# Fitting a nanobody to dihydroorotate dehydrogenase

How does a binder grip a surface where charged side chains, hydrophobic groups and exposed backbone lie side by side? Covering carbon frees ordered water, but covering a polar group costs energy unless it finds a new partner. A site of helix, strand and loops on dihydroorotate dehydrogenase from Pseudomonadota poses this problem.

Target sequence, possibly a single domain: MIFKIVPRPEWEAQSGDYHGSAHDRADGFLHFSTAAQLPETLRLYYAGQDDLMLVAVEADALGAALKWERSQSRAEDFPHLYAPLSCDAMKWARPLLRKPDGSFDIPL

Starting nanobody: QLQLVESGGGLVQAGGSMRLSCAASGSIIFYGMGWHRQAPGKQRELVAAISDLGTFYDDSVKGRFTISRDNTKNTVYLQMNSLKVEDTAVYYCARPDSEYGDNAYWGQGTQVTVSS

Predicted complex (target, then binder):
């Protein structure tokens, strides 16, 4: 299981396959995280953002367009999808809410 | 390793047009490709990107610039119309490959100078 952080307006506006956020389209692939990678990804890149969804995705449904690529600054491989995300691969979507201390309450 | 070579830059008058090319040493068919620019004293900024997800344009160039690609030639293009002095920069071709701008394959850049 891998996870995508999606702005709620984009999630609610989508119809059919998901083509990514502006950031994903800028990079040319959909950014995903493992469960273990989520806390630091949220801290580093989403600290100032609200109104987010966490989308759980069945990695086995994504095929060869899913590539695990090395991030030098994070010193680990991340799942990148070089295609639109099919609805058939989505398991669930849940709001990413904040705890009282301002950190995200990850709904795994 | 993937090598990216930009060409087509030069001097152009404001209101003019210019087409940049980026030749890749390997296949770009399944990857995102983009154009960035760096003006004197400024940080490098993303201008446009293209992939199977679609295209992206910075608001400052929407309607004036068009990114395209020819996968059979492993080449990405940036058509720049209605050029402004503010478009003066070194333009870089890139293929992002890591988290949130953390790393990319970069070309060496081509200078674009827009005179008034």

Numbering runs sequentially along each chain, without an antibody scheme, and every change is to the binder. However plausible they look, all structures and outcomes here are computed, and none is measured.

## CDR1 and its neighbouring loops

Round 1. What does p.Tyr31Trp + p.Ser51Thr + p.Arg95Lys do to the starting design? Tyr31 in CDR1 rests against target Lys67 and Tyr82, Ser51 in CDR2 meets target Gly28, and Arg95 in CDR3 grazes target Glu69.

Result: Computed binding goes down sharply, and no reliable pose emerges. Added bulk at 31 or 51 may crowd the interface, but the three changes cannot be separated.

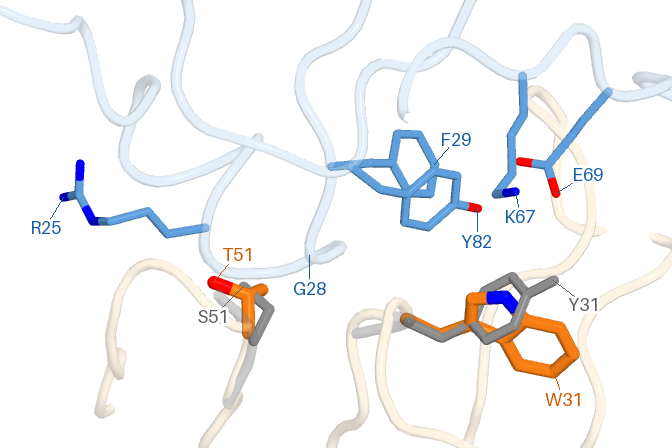
Changes p.Tyr31Trp + p.Ser51Thr are laid onto the earlier pose, with old side chains gray, new ones orange, and target residues, including Gly28, Lys67 and Tyr82, blue. In every panel, a dashed line is a polar contact in that particular model; some don't hold up in repeat predictions, and the text doesn't count them.

Round 2. Pro96 in CDR3 lies against target Asp27. What follows from p.Pro96Lys?

Result: The change is predicted to be beneficial and gives a new running best. Lys96 keeps the contact and adds a salt bridge to that aspartate. The charge pairing probably outweighs the contacts lost between binder Tyr100 and target Tyr46, and between binder Leu53 and target Gly28.

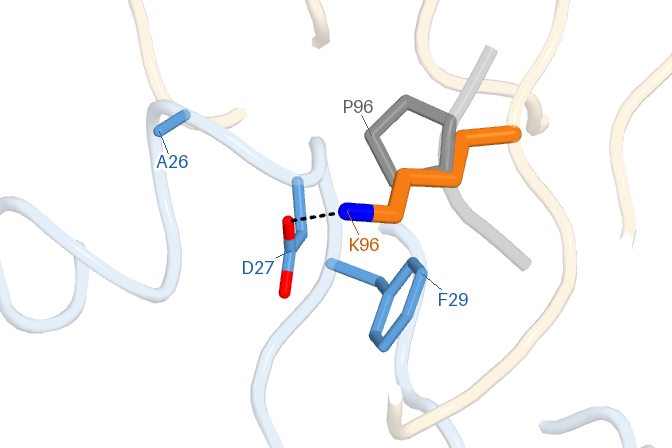
Change p.Pro96Lys appears with target Ala26, Asp27 and Phe29.

Round 3. How does p.Phe30Met fare in CDR1, where the phenylalanine only brushes target Ala65, Lys67 and Tyr82?

Result: It scores above the running best and is kept. Met30 settles against target Ala65, perhaps because a flexible chain fits more easily than a ring. Binder Leu53 regains target Gly28 and adds a backbone hydrogen bond to target His19, while binder Tyr31 leaves target Lys67.

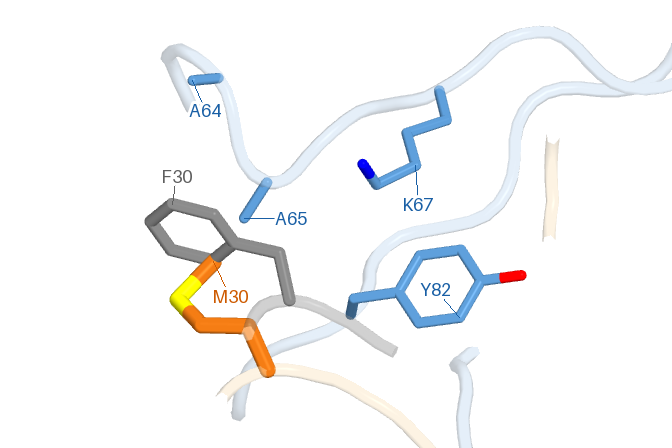
Target Ala64, Ala65, Lys67 and Tyr82 accompany p.Phe30Met.

## CDR2 and the target helix

Round 4. Binder Leu53 nestles among target Asp24, Arg25, Gly28, Phe29, Leu30, Ala83 and Pro84, while binder Phe56 covers Ala22, Arg25 and Ala26 of the target helix. What happens with p.Leu53Val + p.Phe56Trp?

Result: The pair is predicted to be strongly deleterious, leaving the binder's placement uncertain. Valine may be too short, tryptophan too large, or both.

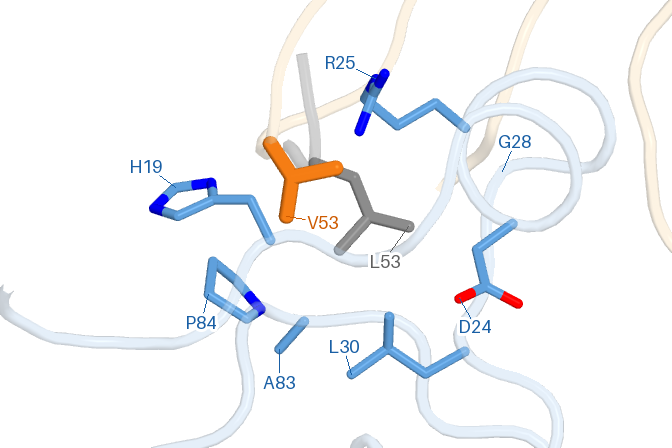
Change p.Leu53Val is overlaid on the earlier pose beside target His19, Asp24, Leu30 and Pro84.

Round 5. What about p.Leu53Thr alone, in that same niche between the target's helix and loops?

Result: The variant scores far below the running best and has no dependable pose. Threonine, like valine, is shorter and branches next to the backbone, which suggests that leucine's reach and shape matter.

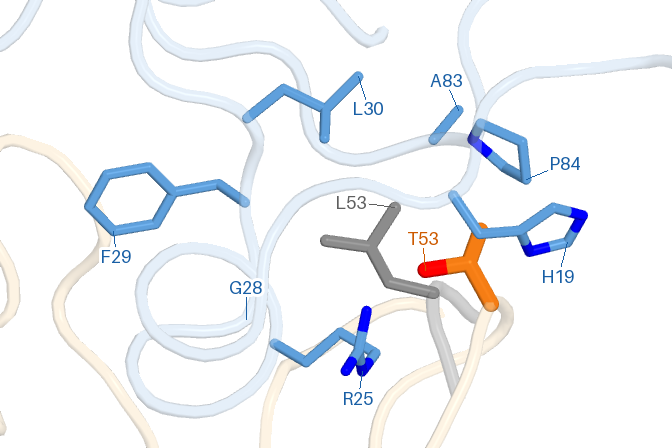
Change p.Leu53Thr is overlaid on the earlier pose near target His19, Phe29, Leu30 and Ala83.

Round 6. Binder Gly54 makes no lasting contact with the target. What should we expect from p.Gly54Ile?

Result: Computed binding goes down steeply, with no convincing arrangement of the complex. Contacts do not explain this. The CDR2 turn may need glycine's backbone freedom or its small size.

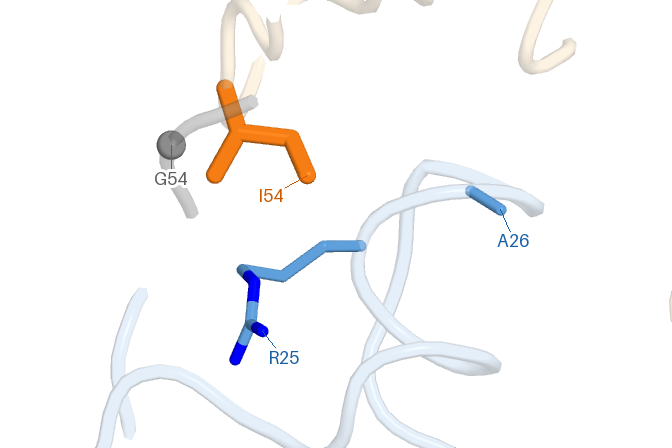
Target Arg25 and Ala26 are drawn with p.Gly54Ile.

Round 7. The ring of binder Phe56 lies across target Ala22, Arg25 and Ala26. How does another hydrophobic side chain compare, in p.Phe56Ile?

Result: The change is predicted to be highly deleterious, and the model finds no trustworthy pose. A flat ring probably covers this helix face in a way that a branched chain cannot.

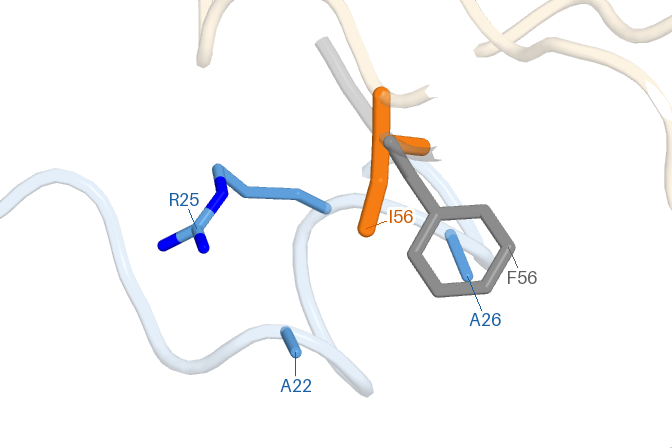
Change p.Phe56Ile is shown beside target Ala22, Arg25 and Ala26.

## Around target Ala26, Asp27 and Gly28

Round 8. In the running best, binder Lys96 only skims target Asp27 and Phe29. What does reversing its charge with p.Lys96Asp do?

Result: Computed binding goes down. Asp96 places a negative charge close to target Asp27, so repulsion is the likely cause, even though binder Tyr31 recovers its contact with target Lys67.

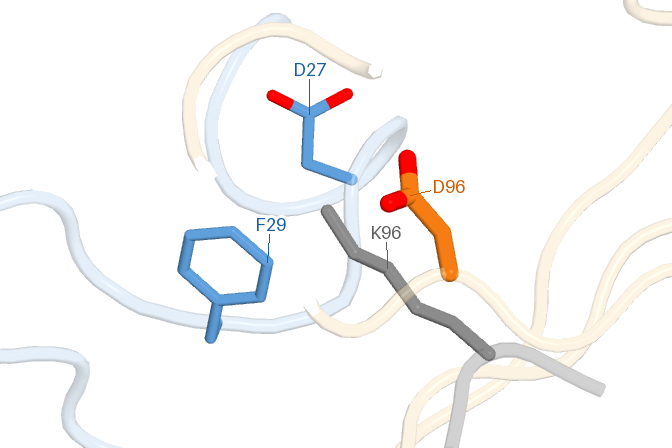
Target Asp27 and Phe29 appear with p.Lys96Asp.

Round 9. With Phe56 on the target helix and Lys96 just reaching target Asp27, where does p.Phe56Val + p.Lys96Met land?

Result: It scores far below the running best. Val56 touches the same helix residues, Met96 lies against target Ala26 and Asp27, and new hydrogen bonds reach the target backbone. However, binder Met30, Leu46 and Ser51 lose packing. Removing the ring, the charge or both may be responsible; touching the same residues need not mean fitting equally well.

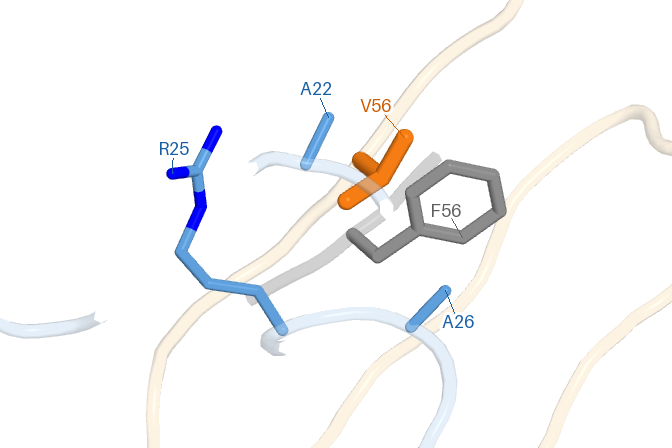
Change p.Phe56Val is drawn with target Ala22, Arg25 and Ala26.

Round 10. Ala49 of CDR2 sits against target Ala26. What is the effect of p.Ala49Leu?

Result: Computed binding goes down a long way. Leu49 still meets that alanine but finds no new partner, so the space probably suits only a small side chain.

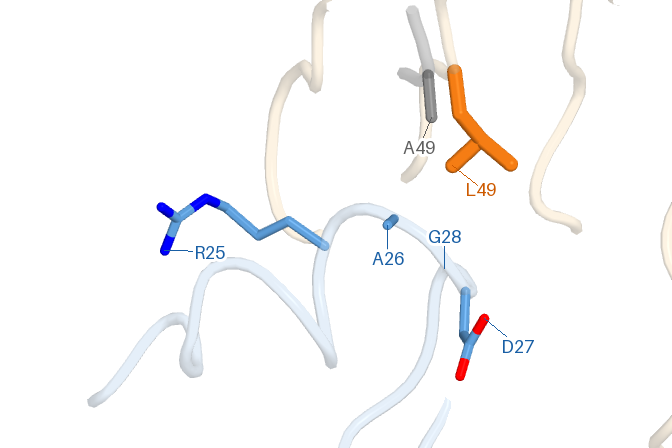
Target Arg25 through Gly28 are shown around p.Ala49Leu.

Round 11. Binder Ser51 touches target Gly28, Leu53 fills its niche, and Lys96 borders target Asp27. How does p.Ser51Asn + p.Leu53Asp + p.Lys96Met perform?

Result: The combination is predicted to be severely deleterious and yields no credible pose. Burying a carboxylate in leucine's place is plausibly costly, though any of the changes could contribute.

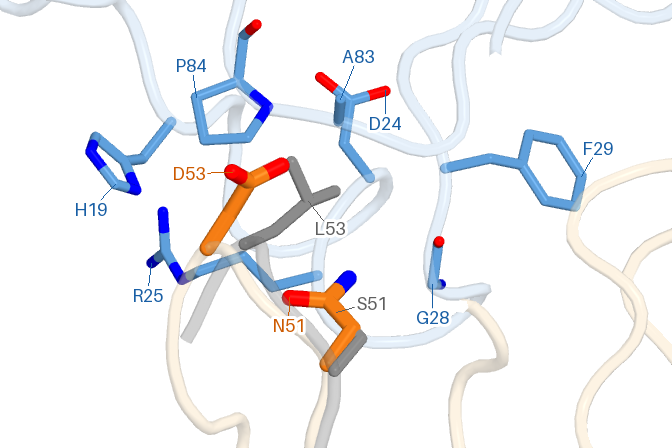
Changes p.Ser51Asn + p.Leu53Asp are laid onto the earlier pose near target Asp24, Gly28 and Phe29.

Round 12. And what does p.Ser51Asn do by itself, at the contact with target Gly28?

Result: It scores far below the running best, again without a settled pose. A glycine lets the binder approach the target backbone closely, and asparagine may be too large for that gap.

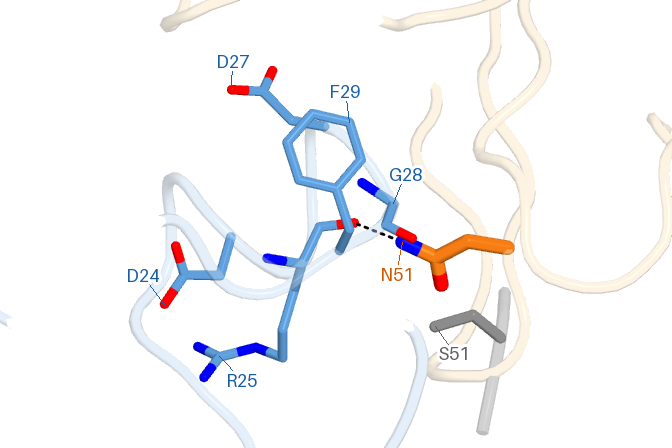
Change p.Ser51Asn appears with target Arg25, Asp27, Gly28 and Phe29.

## CDR3 and the surrounding contacts

Round 13. Binder Ala49 meets target Ala26, whereas Gly101 in CDR3 has no regular partner. What comes of p.Ala49Ser + p.Gly101Asp?

Result: Computed binding goes up, and both changes join the running best. Ser49 keeps the packing and hydrogen-bonds to the backbone of target Ala26. Binder Tyr31 regains target Lys67, while binder Leu53 loses target Gly28. Asp101 sits near the like charge of target Asp27, a cost the new bond may offset, but neither change is tested alone.

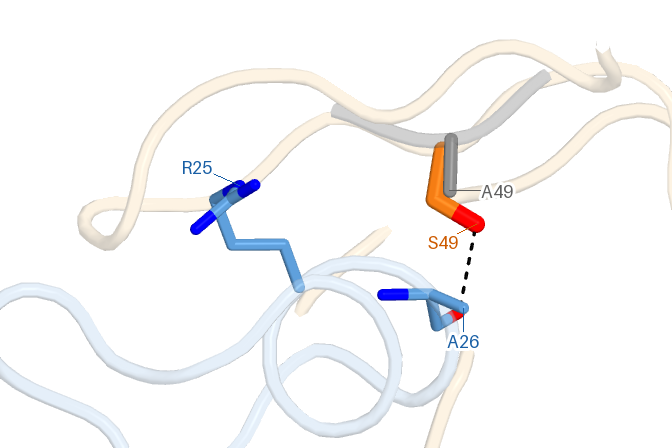
Target Arg25 and Ala26 accompany p.Ala49Ser.

Round 14. Binder Met30 now rests on target Ala64, and Glu99 in CDR3 touches target His31 and hydrogen-bonds to target Ser71. What does p.Met30Tyr + p.Glu99Gln bring?

Result: The pair is predicted to be strongly deleterious. Tyr30 meets target Ala65, Gln99 hydrogen-bonds to target His31, and binder Ser49 and Asp101 add bonds to the target backbone. These contacts leave the drop unexplained.

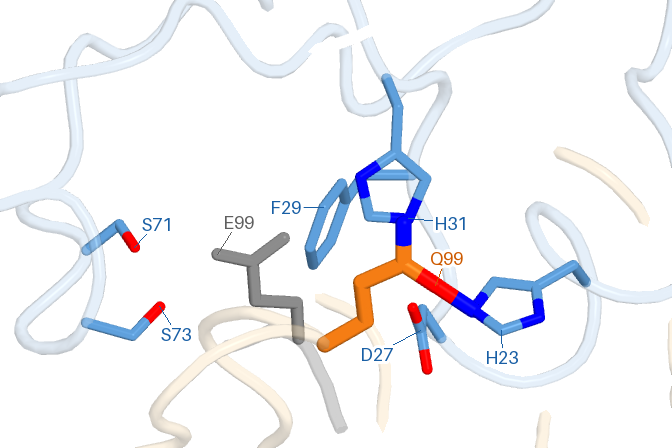
Change p.Glu99Gln is shown with target His31, Ser71 and Ser73.

Round 15. Met30 and Glu99 start from those same contacts, and Ser49 from its bond to target Ala26. How does p.Met30Val + p.Ser49Ala + p.Glu99Gly compare?

Result: It scores above the running best and replaces it. Val30 grazes target Lys67 and Tyr82, Ala49 touches target Ala26 without the hydrogen bond, and Gly99 brushes target Asp27 and Phe29. Binder Tyr100 loses target Tyr45. The contacts offer no clear explanation, although glycine might let CDR3 relax.

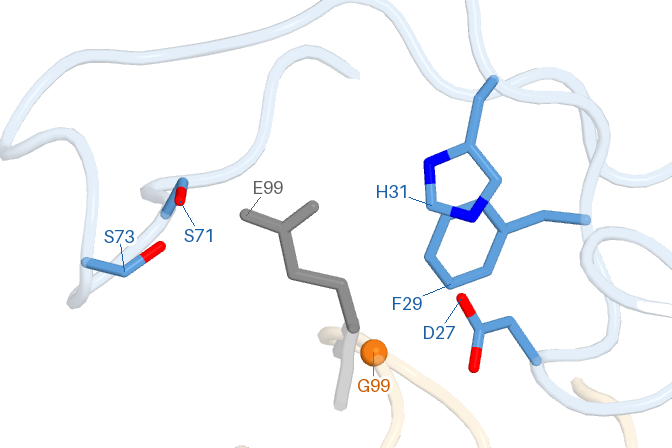
Target Asp27, Phe29, His31 and Ser71 are drawn with p.Glu99Gly.

Round 16. In CDR3, Lys96 lies against target Asp27 and Asp102 lightly meets target Gln72. What happens with p.Lys96Asn + p.Asp102Ser?

Result: Computed binding goes down sharply. Asn96 only skims target Ala26 and Asp27, and Ser102 has no lasting contact. Binder Asp101 gains target Gln72, while binder Tyr31 loses target Lys67. Losing the positive charge is a plausible cause, consistent with rounds 2 and 8, but the change at 102 may also matter.

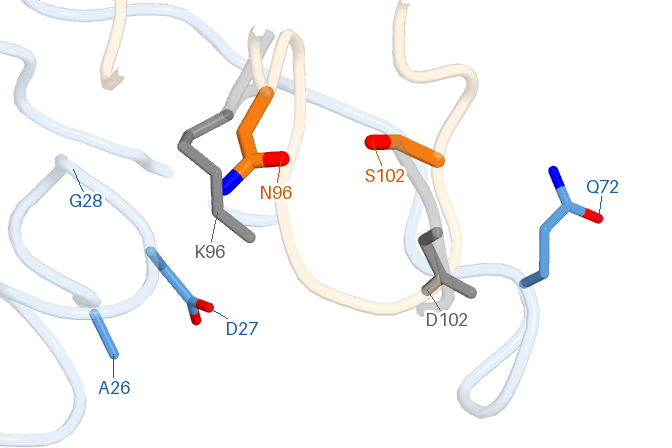
Changes p.Lys96Asn + p.Asp102Ser appear with target Ala26, Asp27 and Gln72.

## The whole interface

The overall best comes from round 15 and carries p.Phe30Val + p.Pro96Lys + p.Glu99Gly + p.Gly101Asp relative to the start. It scores far above the starting design, and its interface is predicted with confidence.

Final nanobody: QLQLVESGGGLVQAGGSMRLSCAASGSIIVYGMGWHRQAPGKQRELVAAISDLGTFYDDSVKGRFTISRDNTKNTVYLQMNSLKVEDTAVYYCARKDSGYDDNAYWGQGTQVTVSS

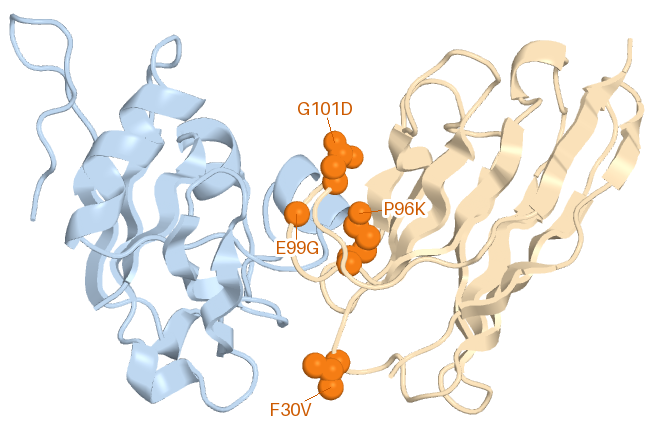
The final complex shows the target in pale blue and the binder in pale orange, with side chains that differ from the start as orange spheres.

So what does this target want? The predictions favor a close CDR2 fit around the target helix: leucine at 53 reaching into the niche, phenylalanine at 56 across the helix face, serine at 51 against target Gly28, glycine at 54, and a small alanine or serine at 49. Backbone hydrogen bonds join binder Leu53 and Thr55 to target His19 and Arg25, respectively. Framework Leu46 adds packing on target Ala26, as binder Tyr31 does on target Lys67 and Tyr82.

In CDR3, the predictions favor a positive lysine at 96 beside target Asp27. Binder Val30, Gly99 and Asp101 belong to the best design, but their separate contributions are unknown. The predictions disfavor extra bulk at 49, 51 or 54, shorter side chains at 53, loss of the ring at 56, and a negative charge at 96.